Reshaping a Minibinder Against Glycine Cleavage System H Protein

The target was the glycine cleavage system H protein from Taeniidae, with this sequence: MVLLGIMSRLRWIRQVPSLVSPKTLSVIGTRPMSSLKYTKTHEWIRPEDGTYTIGLSKFATDSIGDVVYVDLPDPGTKLKRGESFGNAESSKATSELFAPISGTVEEINEAVRDKPSLLNKSPENDGWLLKMKPDSSTTSDDLMTGEEYREFLRRDER

The starting design was a 90-residue minibinder: MDEIIVKLLIFLRKKLKKYKKNGEYGESVSDDFDELIEIIEQIDLDKREKRVLKKAKELRKQGDYEPMTVVMIFFTKKLIKKLKKEIAKQ

Co-folded model of the target and the binder:
């Protein structure tokens, strides 16, 4: 007995051959390296099914050093874009955290609050900080793409 | 004048920042932590502030005095700002 049931030819029915869009392959091969948008204060957002996940960029966490404490708001907190919502603290530096969008905090990452080093280890993935429900049309249009953010970092480096 | 603010400022400037700057995280930091806690317990802490204090006590219990000092510097600064805002409303 083998795992034949999950791999069965269910896909063959949908193959109207000449109409299969190459975009299907593009989507798979172009997994968004980052659908993240970035602020000038080094927060990122990622849209997810009517919410936005928010975190701190790798550049920022590298600059802060080993994070020992992350101060995050409680779920249900209402934030305005640009409002300080918390802090990331290390022996080297402190980073105040600012809301990239207006909305209501829906969830916080308890894993980061319990083990702040996760923010250093995986800042743009598992080390997310909070999820927000936006309260108006997003203002993410004025936020930087990953390419624009990398250029922003290069310009400030010099 | 709020004497609690003065006590927190003294601890911040003369104790906590000095320990961090010099890298001296021994038993004297733990003793100063106890005194600082007595001062802080005179302040009406909200839920978020109580969480910070709980974390600092956990770090002390684990002997992680450097991160404990970092947390307490952050917390002391936050409490000073809170108290100054309360005085300004008065």
């Amino acid at each position: 007995m083998v795992l034949l049931g999950i791999m069965s030819r269910l896909r063959w029915i949908r193959q109207v051959p000449s109409l299969v869009s190459p975009k299907t392959l593009s989507v798979i091969g172009t997994r968004p390296m980052s659908s993240l948008k970035y602020t000038k204060t080094h927060e990122w957002i990622r849209p997810e099914d009517g919410t936005y996940t928010i975190g701190l960029s790798k550049f920022a966490t590298d600059s802060i050093g080993d994070v020992v404490y992350v101060d995050l708001p409680d779920p249900g907190t209402k934030l305005k874009r640009g409002e300080s919502f918390g802090n990331a603290e290390s022996s080297k530096a402190t980073s105040e955290l600012f809301a990239p969008i207006s909305g209501t905090v829906e969830e916080i990452n308890e894993a980061v609050r319990d083990k702040p080093s996760l923010l250093n280890k995986s800042p743009e993935n598992d080390g997310w900080l909070l999820k927000m429900k936006p309260d108006s049309s997003t203002t993410s249009d004025d936020l930087m793409t990953g390419e624009e953010y990398r250029e922003f970092l290069r310009r400030d480096e010099r | 004048m709020d004497e609690i603010i003065v006590k927190l400022l003294i601890f911040l400037r003369k104790k906590l920042k000095k320990y961090k700057k010099n890298g001296e995280y021994g038993e004297s930091v733990s003793d100063d932590f106890d005194e600082l806690i007595e001062i802080i317990e005179q302040i009406d802490l909200d839920k978020r502030e109580k969480r910070v204090l709980k974390k600092a006590k956990e770090l002390r219990k684990q002997g992680d005095y450097e991160p404990m000092t970092v947390v307490m510097i952050f917390f002391t600064k936050k409490l000073i700002k809170k108290l100054k805002k309360e005085i300004a409303k008065q």

The site lay mostly along the target's strands, where V68, Y69 and F85 offered hydrophobic surface beside the acidic D71 and E89. Loops added L72, P73, D74, S90 and S91, and a helix supplied R113. The binder met this surface mainly with its third and fourth helices. No binder here was ever made or tested, so every structure and outcome is a computed prediction.

Each variant was built on the best design so far, which I will call the working design, and judged against it.

Variant F74K gave a loss in predicted affinity. On the binder's fourth helix, F74 had rested against the target's Y69, D71, N87 and E89. Lysine might seem a natural partner for those acids, but the variant could not be placed reliably, suggesting that the broad ring mattered more than a complementary charge.

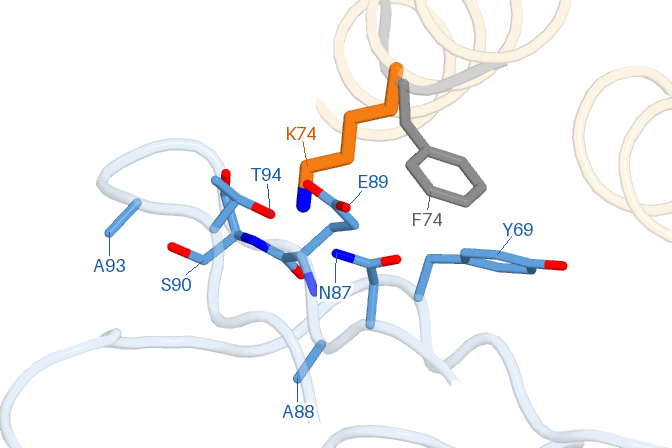
F74K laid onto the earlier pose near target Y69, N87 and E89, with the old side chain gray, the new one orange and target residues blue. Each close-up shows one of several predicted models, with close polar atoms joined by dashes; some don't hold up in repeat predictions, and the text doesn't count them.

With R48G+V70L+F74H, predicted binding suffered. The binder's R48, on the third helix, had formed a salt bridge with target D71 and hydrogen bonds to the backbone of L72 and F85, which a glycine has no side chain to supply. Binder V70, on the fourth helix, grew larger and the ring at 74 more polar. No clear pose emerged, and the blame could not be divided.

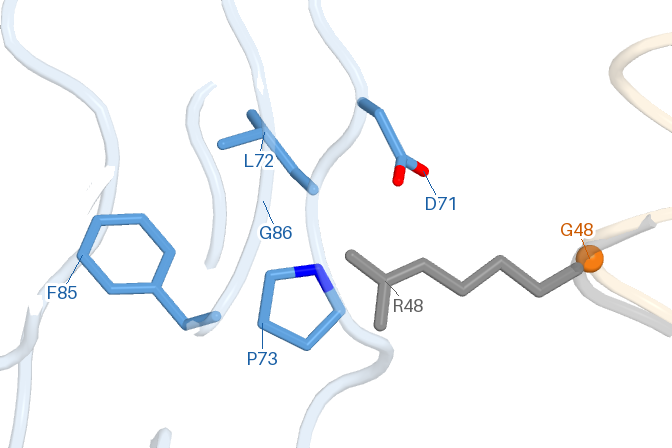
R48G laid onto the earlier pose near target D71, L72 and F85.

When R48V+P67Y+V70T was tried, modelled binding to the target dropped. Valine removed the arginine's charge, and tyrosine put a large ring where the fourth helix's P67 had touched target V68. Threonine brought a hydroxyl to where binder V70 had nestled against target V68, E89, S90 and S91. Any of these might explain why the docking became uncertain.

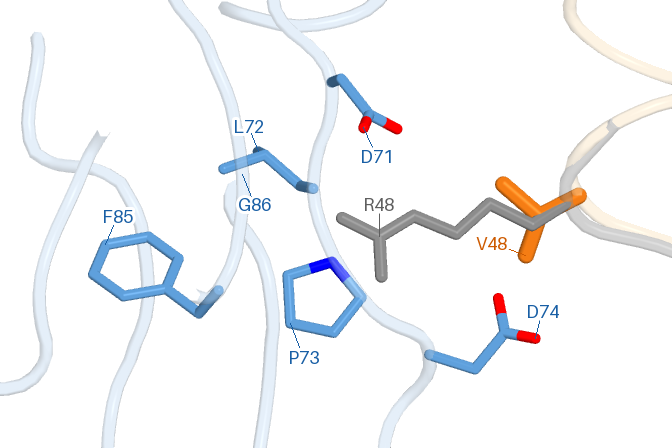
R48V laid onto the earlier pose near target D71, L72, P73 and F85.

Predicted affinity for the R51A variant went down. R51, on the binder's third helix, had paired with target D74 while lying against target R113, despite their like charges. Alanine would relieve that repulsion, yet it left no dependable pose. I infer that the salt bridge and packing were worth more than the repulsion cost.

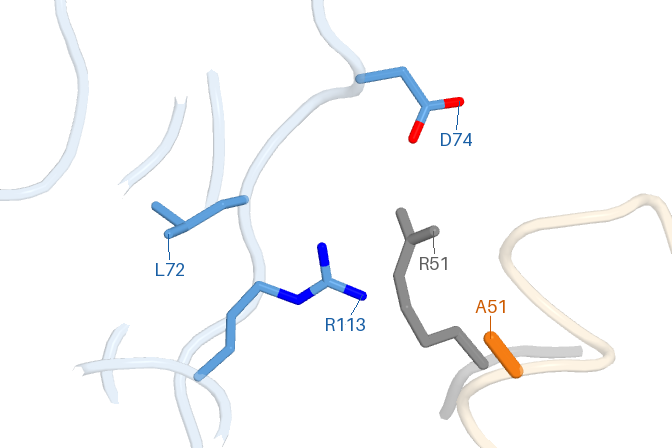
R51A with target L72, D74 and R113.

After R48K+E66F+V70A, the binder was predicted to bind more loosely. Lysine kept the charge at 48 but lacked arginine's broad, hydrogen-bonding head. Phenylalanine could not reproduce the hydrogen bond from E66, on the fourth helix, to target S91, and alanine offered less packing surface at 70. The pose was unresolved, and with the replacements bundled, lysine itself got no clean test.

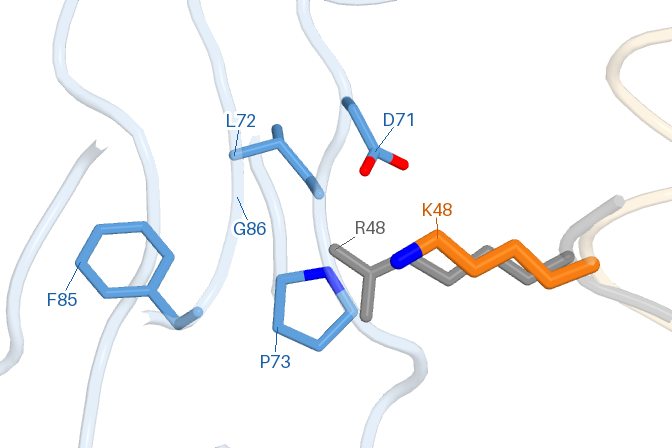
R48K laid onto the earlier pose near target D71, L72 and F85.

Variant R48M+E66Y+F74H brought a loss in predicted affinity. Methionine was long but had no charge for target D71, tyrosine changed the shape of the group facing target S91, and histidine made the ring at 74 smaller. The model settled on no convincing complex, so these remained possible reasons only.

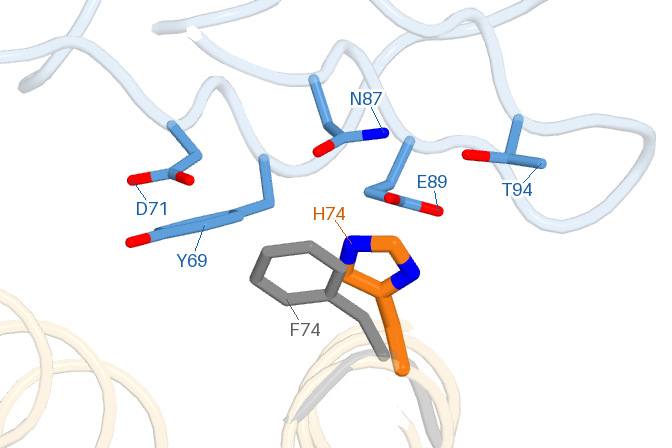
F74H laid onto the earlier pose near target Y69, D71, N87 and E89.

As for R48Y+F74Y+K78H, computed binding suffered. The fourth helix's K78 had only grazed target D71, and tyrosine at 74 added just a hydroxyl, so giving up the arginine's salt bridge was a plausible cause. But nothing isolated it, and the variant's placement was unreliable. The starting sequence remained the working design.

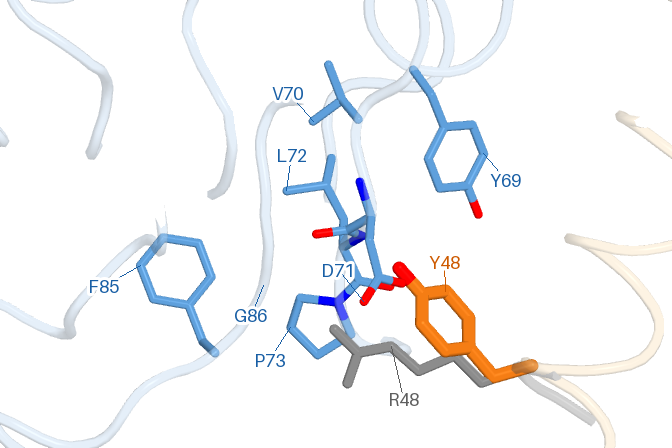
R48Y laid onto the earlier pose near target D71, L72, P73 and F85.

With K20L, binding to the target rose in the model. K20, on the binder's first helix, had touched target S91 and hydrogen-bonded to its backbone, whereas leucine merely brushed it. Elsewhere, binder R48 lost its hydrogen bond to target L72, binder V70 its contact with E89, and binder F74 its contact with Y69. These contacts did not explain the gain. K20L entered the working design.

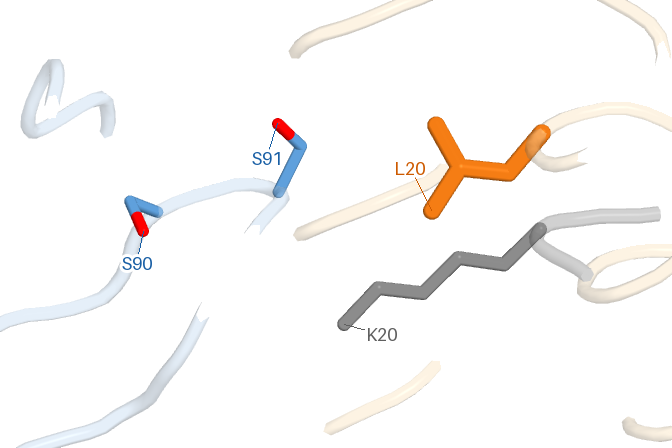
K20L with target S90 and S91.

Predicted affinity for the P67I+V70M+F74V variant went down sharply. In the working design, binder P67 and V70 both touched target V68, while binder F74 now lay against target E89 and T94. All the new side chains were hydrophobic, yet no credible pose remained. Shape probably mattered along this helix, beyond simple greasiness.

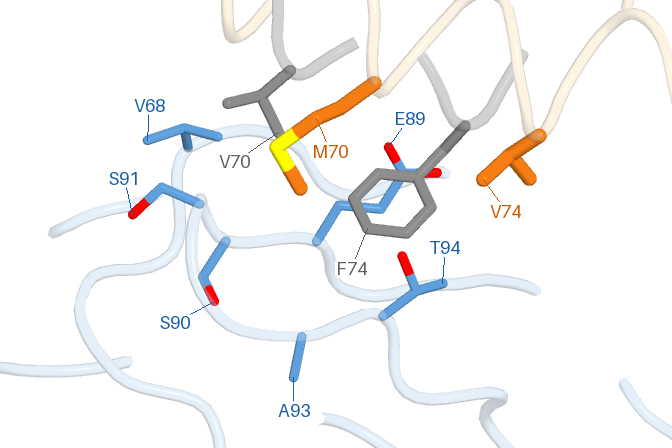
V70M and F74V with target V68, E89, S90, S91 and T94.

After V52A, the binder was expected to bind much more tightly. V52, on the third helix, had packed against target Y69. Alanine kept that contact, and its backbone now hydrogen-bonded to the tyrosine. The binder's R48, V70 and F74 also recovered their contacts with target L72, E89 and Y69, respectively. The smaller side chain seemingly let the helix settle closer, and alanine suits helices better than valine does. V52A joined K20L in the working design.

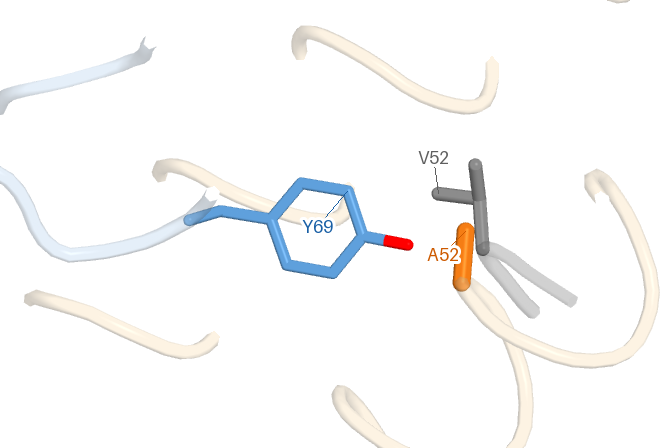
V52A with target Y69.

Variant K55Y+E66R+F74K gave a large loss in predicted affinity. It replaced the third helix's K55, which had lain against target Y69, reversed the charge of the residue bonded to target S91, and removed the ring at 74. No trustworthy pose was found. F74K had lowered the prediction alone in the starting design, making it a suspect, though the others may have contributed.

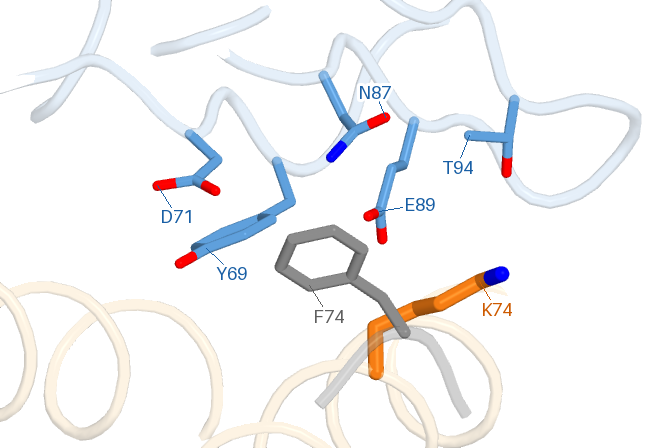
F74K with target Y69, D71, N87, E89 and T94.

In the case of K55I, predicted binding suffered badly, and the complex was no longer well defined. A lysine's flexible hydrocarbon stem can lie along a ring such as target Y69 while its charged tip stays in water. Isoleucine is shorter and branches near the backbone, so it probably could not do the same.

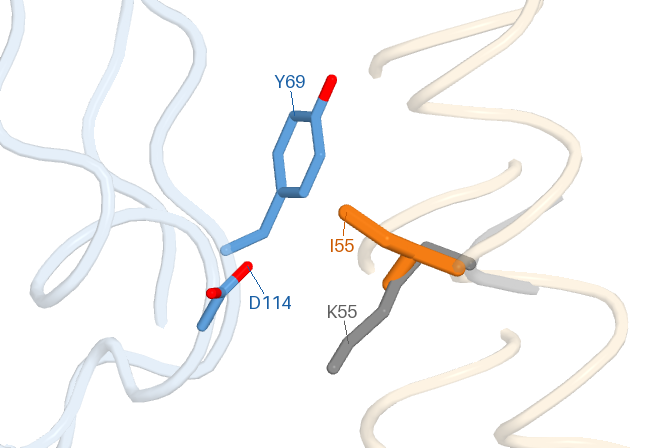
K55I with target Y69 and D114.

When V70S was tried, modelled binding dropped steeply. The binder's valine had fitted among target V68, E89, S90 and S91. Serine is smaller and polar, and with it the model could not locate the binder with any certainty. This lone replacement suggested that the spot needed nonpolar bulk, even with polar neighbours.

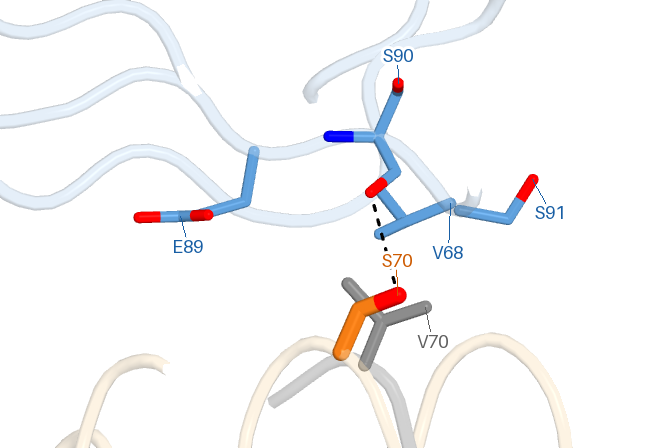
V70S with target V68, E89, S90 and S91.

Predicted affinity for the I43M+P67K+K77R variant went up. Position 43, in a binder loop, had no lasting target contact before or after, and lysine at 67 touched target V68 as proline had. On the fourth helix, K77 had made no stable contact, but arginine formed a salt bridge with target E89. That bridge was an appealing explanation, although no variant tested it alone. All three replacements were carried into the working design.

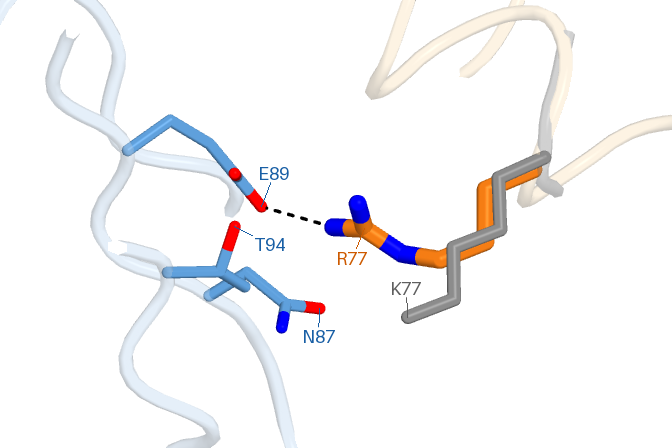
K77R with target N87, E89 and T94.

After A52D, the binder was predicted to bind far more loosely, and its position became uncertain. Aspartate put a larger, charged group where alanine had sat snugly against target Y69, near the acidic D71. Taken with the earlier valine, this suggested a pocket best suited to something small and uncharged.

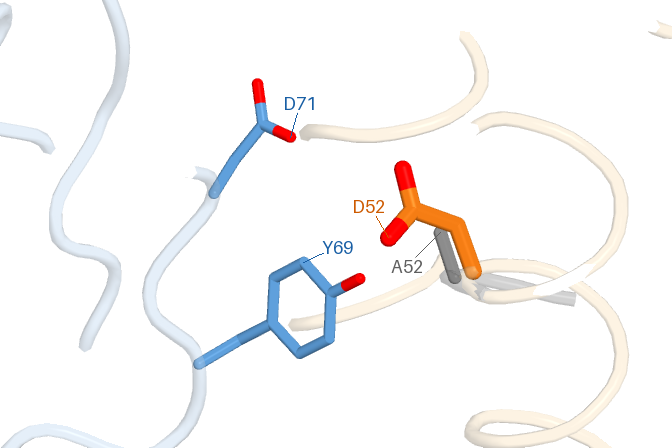
A52D laid onto the earlier pose near target Y69 and D71.

Variant R51E produced a large loss in predicted affinity. The glutamate still packed against target R113 and even formed a salt bridge with it, but the bridge to target D74 was gone. Both alanine and glutamate gave up that pairing, so D74 appeared to be the more valuable partner. An extra acid near it may also have been unwelcome.

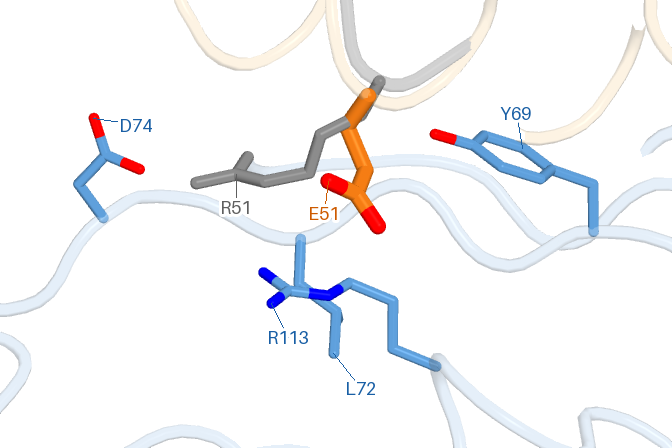
R51E with target Y69, L72, D74 and R113.

With L20Y, computed binding suffered greatly. Tyrosine touched target S91, as leucine by now did, while binder V70 lost its contact with target E89. The bulkier ring may have shifted the binder, but that same contact had also vanished with K20L, so the contacts hardly explained such a drop.

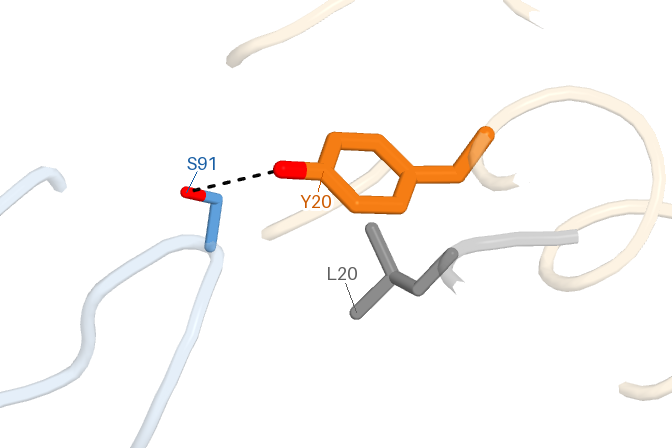
L20Y with target S91.

The best design overall carried K20L+I43M+V52A+P67K+K77R, and its predicted binding was far better than the start's, with a confidently modelled interface. Its sequence was: MDEIIVKLLIFLRKKLKKYLKNGEYGESVSDDFDELIEIIEQMDLDKREKRALKKAKELRKQGDYEKMTVVMIFFTRKLIKKLKKEIAKQ

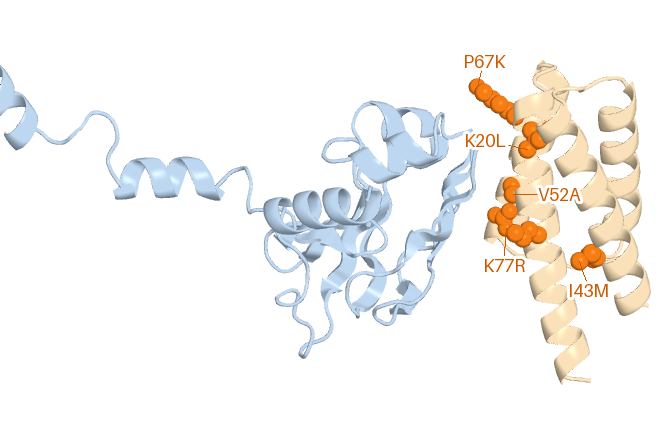
The whole final complex, with the target pale blue, the binder pale orange and the side chains that differ from the start as orange spheres.

So what does this target want from a binder? The predictions favored close, well-shaped packing around its Y69: a small alanine at binder position 52, a long lysine at 55 and a phenylalanine at 74, alongside the untested binder V71. They favored valine at binder 70, against target V68 and the S90–S91 loop, and leucine over lysine or tyrosine at 20.

Around that packing, the predictions favored arginines facing the target's acids: binder R51 for D74, R48 for D71 and the nearby backbone, and R77 for E89. The evidence was firmest for R51, since positions 48 and 77 changed only alongside others. The same caution applies to keeping binder E66 beside target S91 and to lysine at 67.

The replacements to avoid, on these predictions, were an acid at binder 51 or 52, alanine at 51, isoleucine at 55, serine at 70, lysine at 74 and tyrosine at 20. A complementary charge was not enough when it came at the cost of a fitted ring or an existing salt bridge.